The target is a head-tail adaptor protein from Bacillaceae, or possibly one domain of it. The site spans a strand surface, a neighboring helix and the surrounding loops, and the binder is a helical miniprotein of 77 residues. All structures and binding effects described here are computed estimates that only experiments could confirm.

Target sequence: MNEYPHTIIFQQKTKIPDGSGGFTEDWATFKVVEALVQPLSGSKYFLAQQIQSKINYKIFMDFDSEINFKFRINYNGKILKIDAPIDQGGLEEVLCLLCVSEVSQ

Starting binder: SETFKETILRRMKETKPTFSLGLEEAIRAVKELLVLLDLVEFIGGKKGLTKKEIEELVKALEKLIEEAVEAVKEASQ

Backbone model:
Amino acid sequence: MNEYPHTIIFQQKTKIPDGSGGFTEDWATFKVVEALVQPLSGSKYFLAQQIQSKINYKIFMDFDSEINFKFRINYNGKILKIDAPIDQGGLEEVLCLLCVSEVSQ
Amino acid sequence: SETFKETILRRMKETKPTFSLGLEEAIRAVKELLVLLDLVEFIGGKKGLTKKEIEELVKALEKLIEEAVEAVKEASQ
């Protein structure tokens, strides 16, 4: 079974010259990664709410030291923001990211 | 040299004192313990843990998470 069946795109904010001496901001692709994207289960989602956190997704991928809180994640058009410590404390085989996505009302 | 199980147990031991350092530290502790729980469930078997060992770690982590959540609630009053 493929452990990482999903594709995610790490994006970083960049400034794009507008041709008149100013800039616009855009999100440029930094890295494309194979990952496992899962919504938080009901019990873990409930625990997140108890600490006033909006975490509602988790992502597993191979450990990658270049990934930090500066990036956002694009998963098939869904934007995810990283909301948990990335340093896995010597567990440098797998990276687990706890993320917040915008939820439609 | 440190096994996956030993690393999880060490991280749990290091995290517990931070519950009482303040609201932000208690919230961070909950998030860190949730990551450890997810890692145990996700890769524990591949790292050589038996089903029994995984179940024991999960139960210990869940108990510690409950304690951390209570610390958040107390700190936020």
């Amino acid at each position: 079974m493929n452990e990482y069946p999903h594709t995610i795109i790490f994006q970083q904010k960049t400034k794009i010259p507008d041709g008149s001496g100013g800039f616009t901001e855009d999100w440029a692709t930094f890295k494309v990664v194979e990952a496992l994207v899962q919504p938080l289960s009901g019990s873990k989602y409930f625990l997140a709410q108890q600490i006033q956190s909006k975490i509602n997704y988790k992502i597993f991928m191979d450990f990658d030291s270049e990934i930090n809180f500066k990036f956002r994640i694009n998963y098939n058009g869904k934007i995810l923001k990283i909301d948990a410590p990335i340093d896995q404390g010597g567990l440098e085989e797998v990276l687990c990211l706890l993320c917040v996505s915008e939820v439609s009302q | 040299s440190e096994t996956f199980k030993e690393t999880i147990l060490r991280r749990m031991k290091e995290t517990k004192p931070t519950f009482s350092l303040g609201l932000e530290e208690a919230i961070r502790a909950v998030k860190e313990l949730l990551v450890l729980l997810d890692l145990v469930e996700f890769i524990g078997g591949k790292k050589g843990l038996t089903k029994k060992e995984i179940e024991e770690l999960v139960k210990a982590l869940e108990k510690l998470i409950e304690e951390a959540v209570e610390a958040v609630k107390e700190a936020s009053q």

The target's strands present Leu36, Lys58, Phe60, Val94, Cys96 and Leu98, its helix presents Lys44, Leu47, Gln50 and Ile51, and one loop carries Gly89, Gly90 and Leu91. Each variant is compared with the baseline, the best design up to that point.

Binder Lys5, in helix 1, has no steady contact with the target. What does reversing its charge with K5E do?

Result: The variant outperforms in silico and becomes the baseline. Glu5 makes no steady contact either, so the contacts leave the gain unexplained.

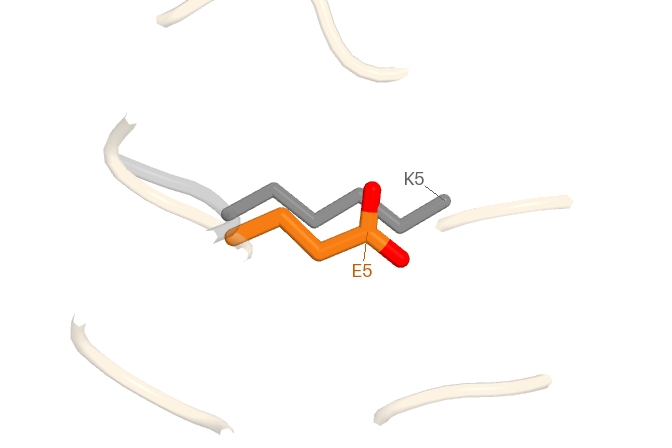
Close-up of K5E with no target residue near enough to draw; in close-ups the old side chain is gray, the new one orange and target residues blue. Only one of the repeated predictions is pictured each time, with dashes for its possible hydrogen bonds; only those that persist from model to model count as bonds in the text.

Binder Ile27, in helix 2, packs against target Ile51. How does its isomer fare in I27L?

Result: It ranks lower and is dropped. Leu27 still meets Ile51, and binder Val69 now does too, so the contacts offer no clear reason.

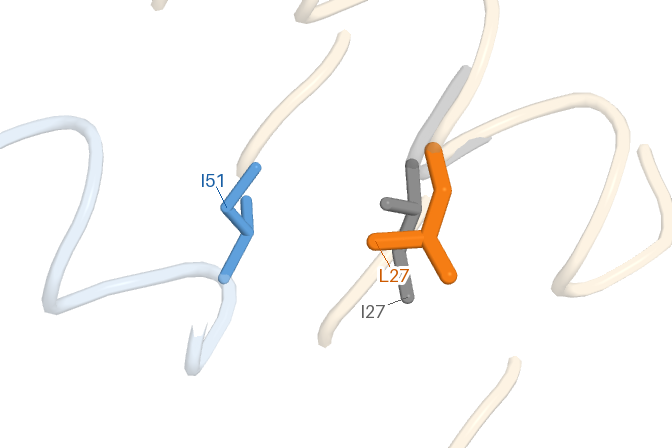
I27L beside target Ile51.

Binder Phe4, in helix 1, rests on target Leu91, while Val35, in helix 2, lies against target Cys96 and Leu98. What follows from F4L+V35A?

Result: The pair is computed to be unfavorable and is discarded. Leu4 keeps Leu91, but Ala35 reaches only Leu98. Binder Ile27 loses target Ile51 and binder Leu39 loses Cys96, although binder Asp38 gains packing on target Lys44. Smaller side chains may loosen the fit, but neither mutation can be blamed individually.

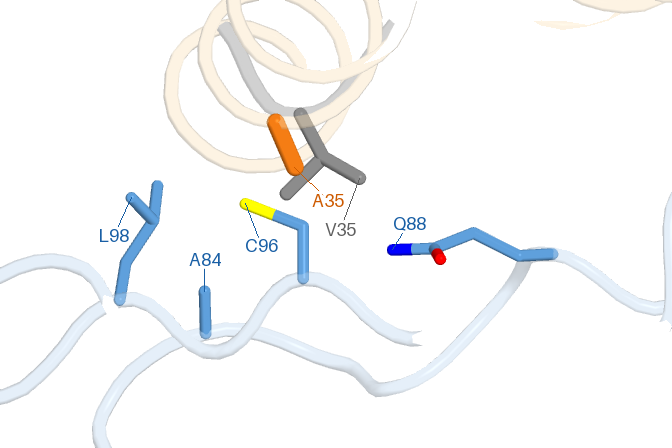
V35A with target Ala84, Gln88, Cys96 and Leu98.

Binder Phe42, in helix 2, sits against target Tyr4, Leu36, Phe60 and Val94. What happens with F42R?

Result: The variant underperforms in silico, and Phe42 stays. Arg42 forms a salt bridge with target Glu3 but keeps only Phe60 of the old partners, and binder Asp38 stops packing on target Lys58. A charged group probably suits this nonpolar patch poorly.

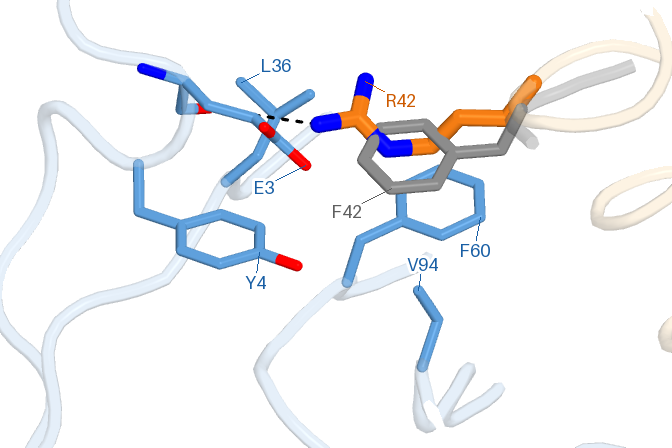
F42R with target Glu3, Tyr4, Leu36, Phe60 and Val94.

Binder Leu39, in helix 2, packs on target Val94 and Cys96. How does L39N compare?

Result: It ranks far lower and is set aside. Asn39 leaves both partners for target Leu91. Its amide may be costly to bury against a surface with little to offer in hydrogen bonds.

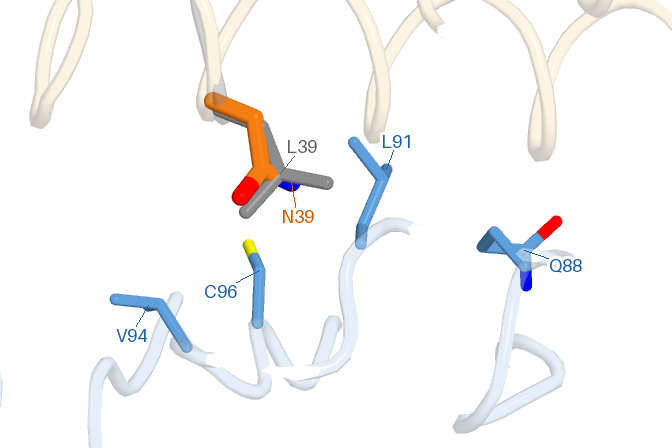
L39N with target Gln88, Leu91, Val94 and Cys96.

Binder Thr7, in helix 1, touches target Leu91, and Leu23, in helix 2, has no steady partner. What is the effect of T7V+L23K?

Result: The combination is computed to be favorable and joins K5E in the baseline. Val7 still packs on Leu91, while Lys23 grazes target Gln52. Replacing a hydroxyl with a methyl may suit the leucine, and lysine may suit an exposed position, but their contributions cannot be separated.

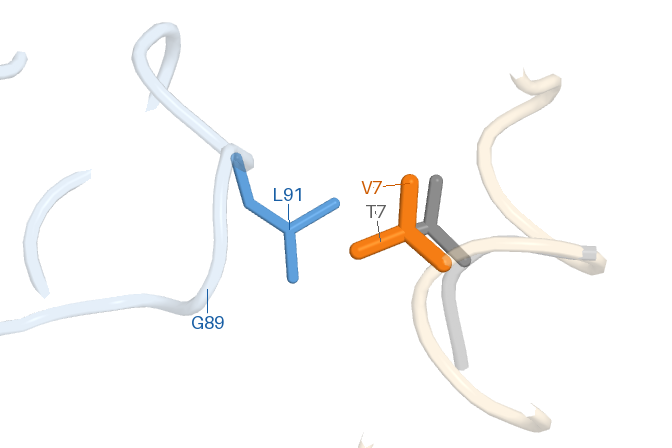
T7V with target Gly89 and Leu91.

Binder Asp38, in helix 2, forms salt bridges with target Lys44 and Lys58 and contacts Phe60 and Cys96. What does D38F bring?

Result: The variant ranks higher, and Phe38 is carried forward. Its ring packs against target Leu40, Lys44, Lys58, Phe60, Cys96 and Leu98. Both of the aspartate's salt bridges go, as does one from binder Glu41 to Lys44. Lysines have long nonpolar stems, and covering these and their hydrophobic neighbors apparently outweighs the lost charge pairs.

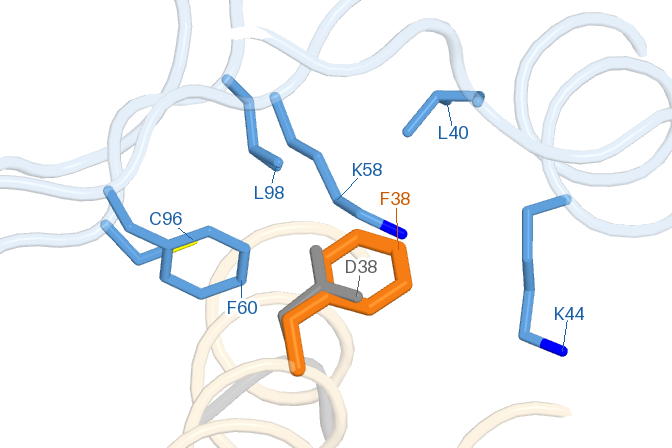
D38F with target Leu40, Lys44, Lys58, Phe60, Cys96 and Leu98.

Binder Lys46, in helix 2, has no steady target contact in this baseline. Does K46V matter?

Result: The ranking is about the same, so Lys46 remains. Val46 finds no partner either, suggesting a peripheral position.

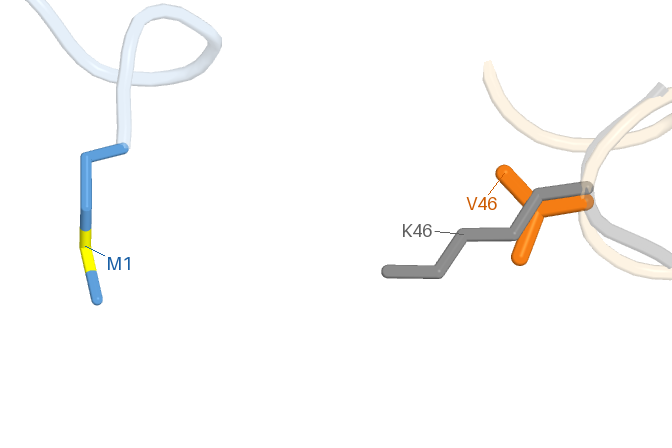
K46V near target Met1.

Binder Lys23 now hydrogen-bonds to target Gln52. What comes of K23Q?

Result: The mutation is computed to be neutral and is not kept. Gln23 only brushes Gln52, so that hydrogen bond seems to contribute little.

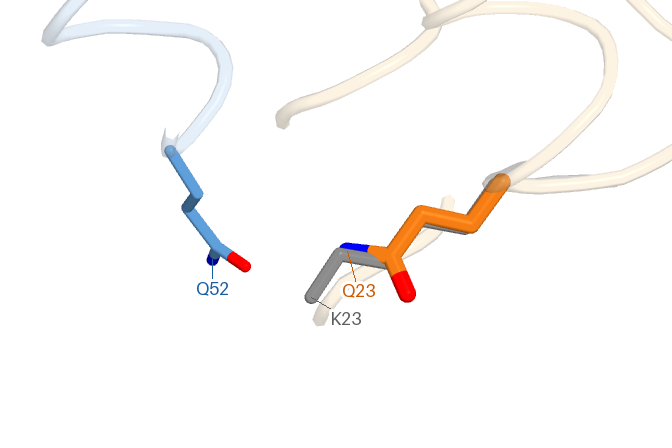
K23Q beside target Gln52.

Binder Arg11, in helix 1, hydrogen-bonds to the backbone of target Asp87 and Gly89, and Leu39 lies on target Val94 and Cys96. Where does R11D+L39T land?

Result: It ranks about level, leaving the baseline unchanged. Asp11 skims target Gln88 and Gly89, and Thr39 lightly touches target Phe60, Leu91, Val94 and Cys96. Binder Val7 loses target Gly90, while binder Arg10 picks up the Gly89 backbone, perhaps compensating for Arg11. Threonine's methyl group may suit this spot better than asparagine's amide, though the second mutation and newer baseline cloud the comparison.

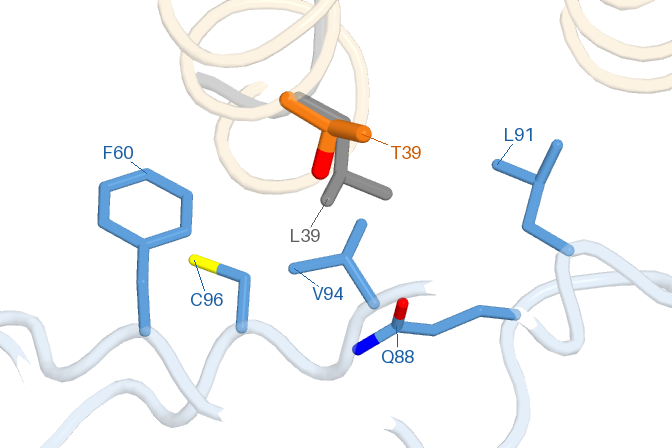
L39T with target Phe60, Gln88, Leu91, Val94 and Cys96.

The binder's own Leu36, in helix 2, makes only glancing contact with target Leu91. What does L36M change?

Result: Little changes in silico, and leucine is retained. Met36 has no steady partner, so the glancing contact looks dispensable.

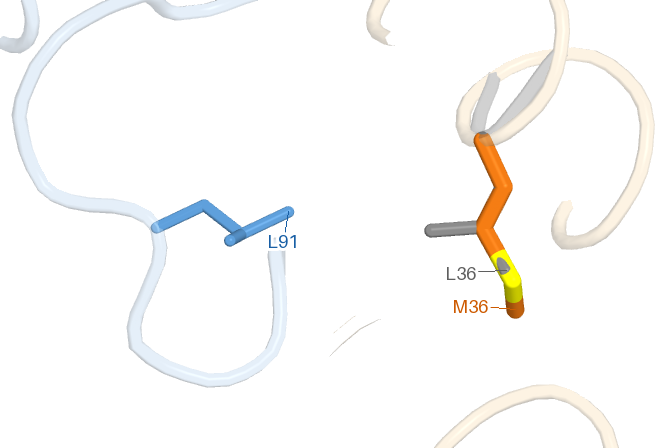
L36M near target Leu91.

Binder Val7 packs on target Gly90 and Leu91, while Thr15, also in helix 1, has no steady contact. How does V7A+T15V perform?

Result: It roughly ties with the baseline, which stands. Ala7 just reaches Leu91, and Val15 has no partner. Binder Ile8 loses Leu91 and binder Arg11 loses its backbone bonds, while Arg10 bonds to target Gly89. This loop seems to accept more than one arrangement.

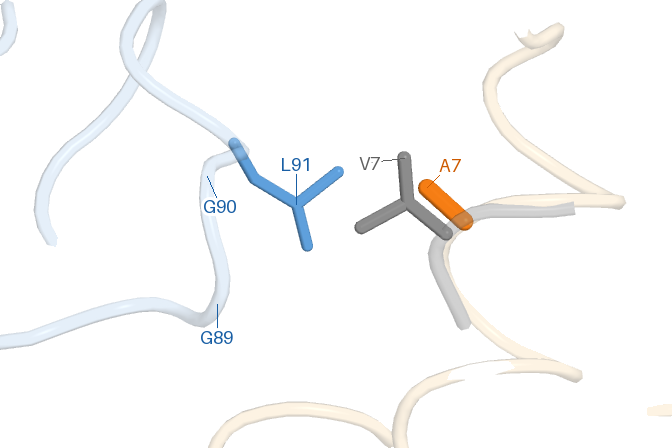
V7A with target Gly89, Gly90 and Leu91.

Binder Ile27 still rests on target Ile51. What about a negative charge there, with I27E?

Result: The effect is computed to be neutral, and the mutation is not adopted. Glu27 packs on Ile51, presumably through its carbon stem. Hydrogen bonds from binder Arg11 to the target loop and from binder Lys23 to target Gln52 disappear.

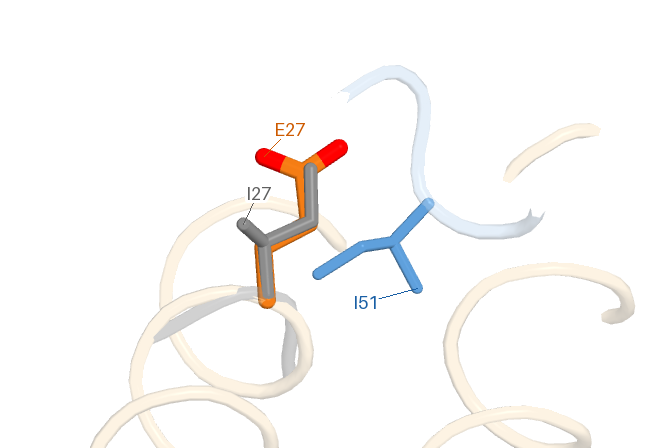
I27E beside target Ile51.

And what about a positive charge in place of the same Ile51 contact, with I27K?

Result: This also ranks about the same, and Ile27 stays. Lys27 keeps the contact, while binder Val7, Ile8 and Arg11 lose target Gly90, Leu91 and Gly89, respectively. The position seems tolerant of either charge, which leaves leucine's lower rank on an earlier baseline unexplained.

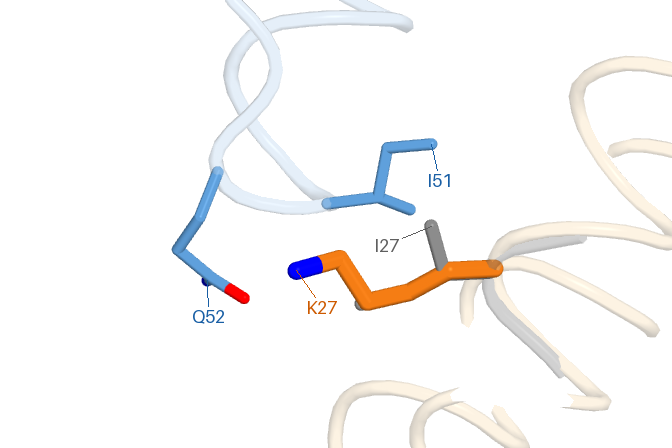
I27K with target Ile51 and Gln52.

Binder Ser76, at the end of helix 3, grazes target Gln52. What does S76P do?

Result: The variant performs comparably in silico and is not kept. Pro76 makes no steady contact. Proline disrupts helices, but probably has little to disturb so near the chain's end.

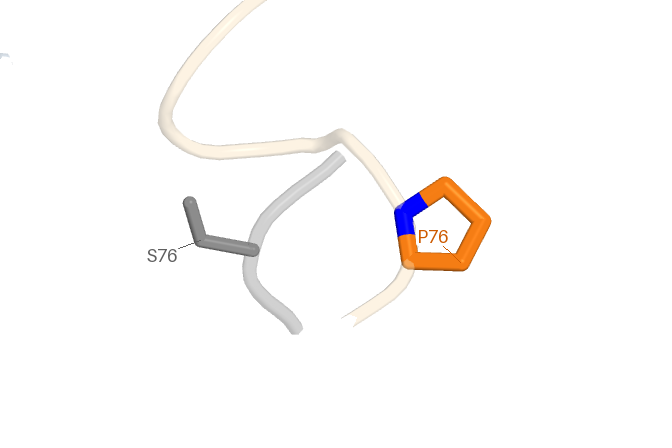
S76P, with the old binder laid onto the new pose and no target residue near enough to draw.

Binder Arg11 donates hydrogen bonds to the backbone of target Asp87 and Gly89. How does an aromatic ring compare in R11F?

Result: It ranks about level, so Arg11 remains. Phe11 lies against Gly89, while binder Val7 loses target Gly90 and binder Ile8 loses target Leu91. Packing may substitute for the hydrogen bonds, with no net gain.

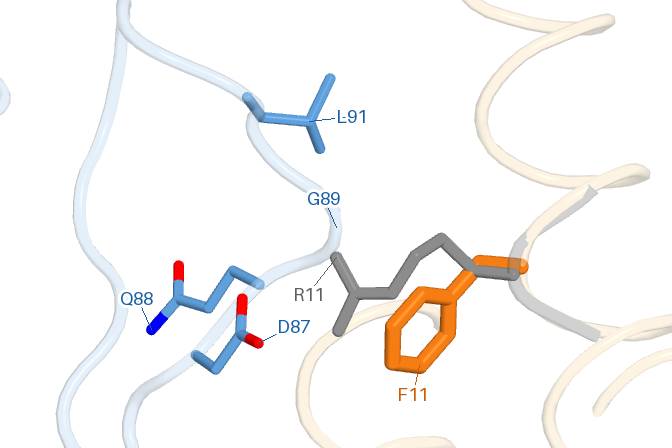
R11F with target Asp87, Gln88, Gly89 and Leu91.

Binder Phe42 still covers target Tyr4, Leu36, Phe60 and Val94. What is the outcome of F42I?

Result: It is computed to be neutral, and the baseline holds. Ile42 packs only on Phe60. Arginine kept that same partner yet ranked lower, so nonpolar character may matter more than reach, although the baselines differ.

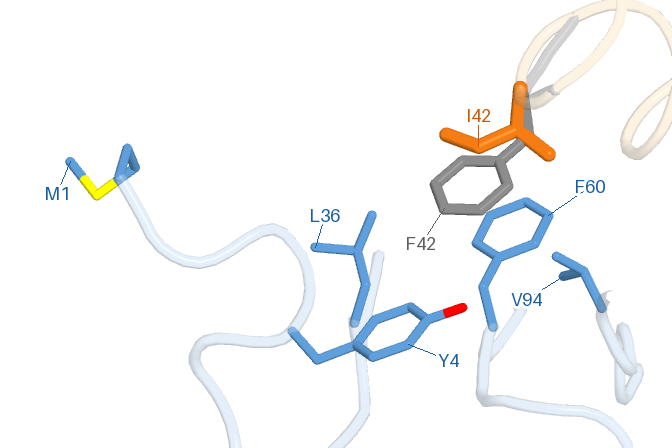
F42I with target Met1, Tyr4, Leu36, Phe60 and Val94.

The best design overall carries K5E+T7V+L23K+D38F. It ranks far higher than the start, and its interface is predicted with confidence.

Final binder: SETFEEVILRRMKETKPTFSLGKEEAIRAVKELLVLLFLVEFIGGKKGLTKKEIEELVKALEKLIEEAVEAVKEASQ

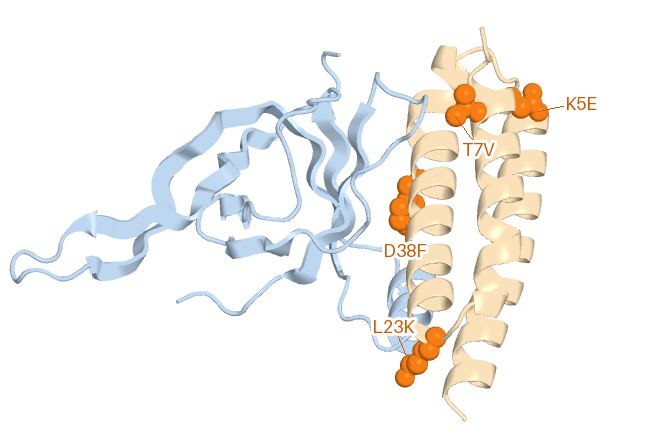
The whole final complex, with the target pale blue, the binder pale orange and side chains that differ from the start as orange spheres.

The predictions favor a nonpolar face on binder helix 2, laid across the target's strands. That means an aromatic ring at position 38 between target Lys44, Lys58 and Phe60, leucine at 39 against target Val94 and Cys96, and phenylalanine or isoleucine at 42. Binder Val35 adjoins them on target Leu98.

Around this center in the model, binder Phe4, Val7 and Ile8 cover target Leu91, and binder Ile27, Val30, Leu34, Ile65, Val69 and Val72 line target Leu47 and Ile51. Salt bridges join binder Lys31, Lys47 and Glu62 to target Asp83, Glu93 and Lys44, respectively, though these positions were never varied. Binder positions 11, 23, 36, 46 and 76 appear forgiving.

The predictions argue most strongly against asparagine at 39, and also against arginine at 42, leucine at 27, and shrinking positions 4 and 35 together. At the center of this site, they favor nonpolar packing even where a salt bridge is available.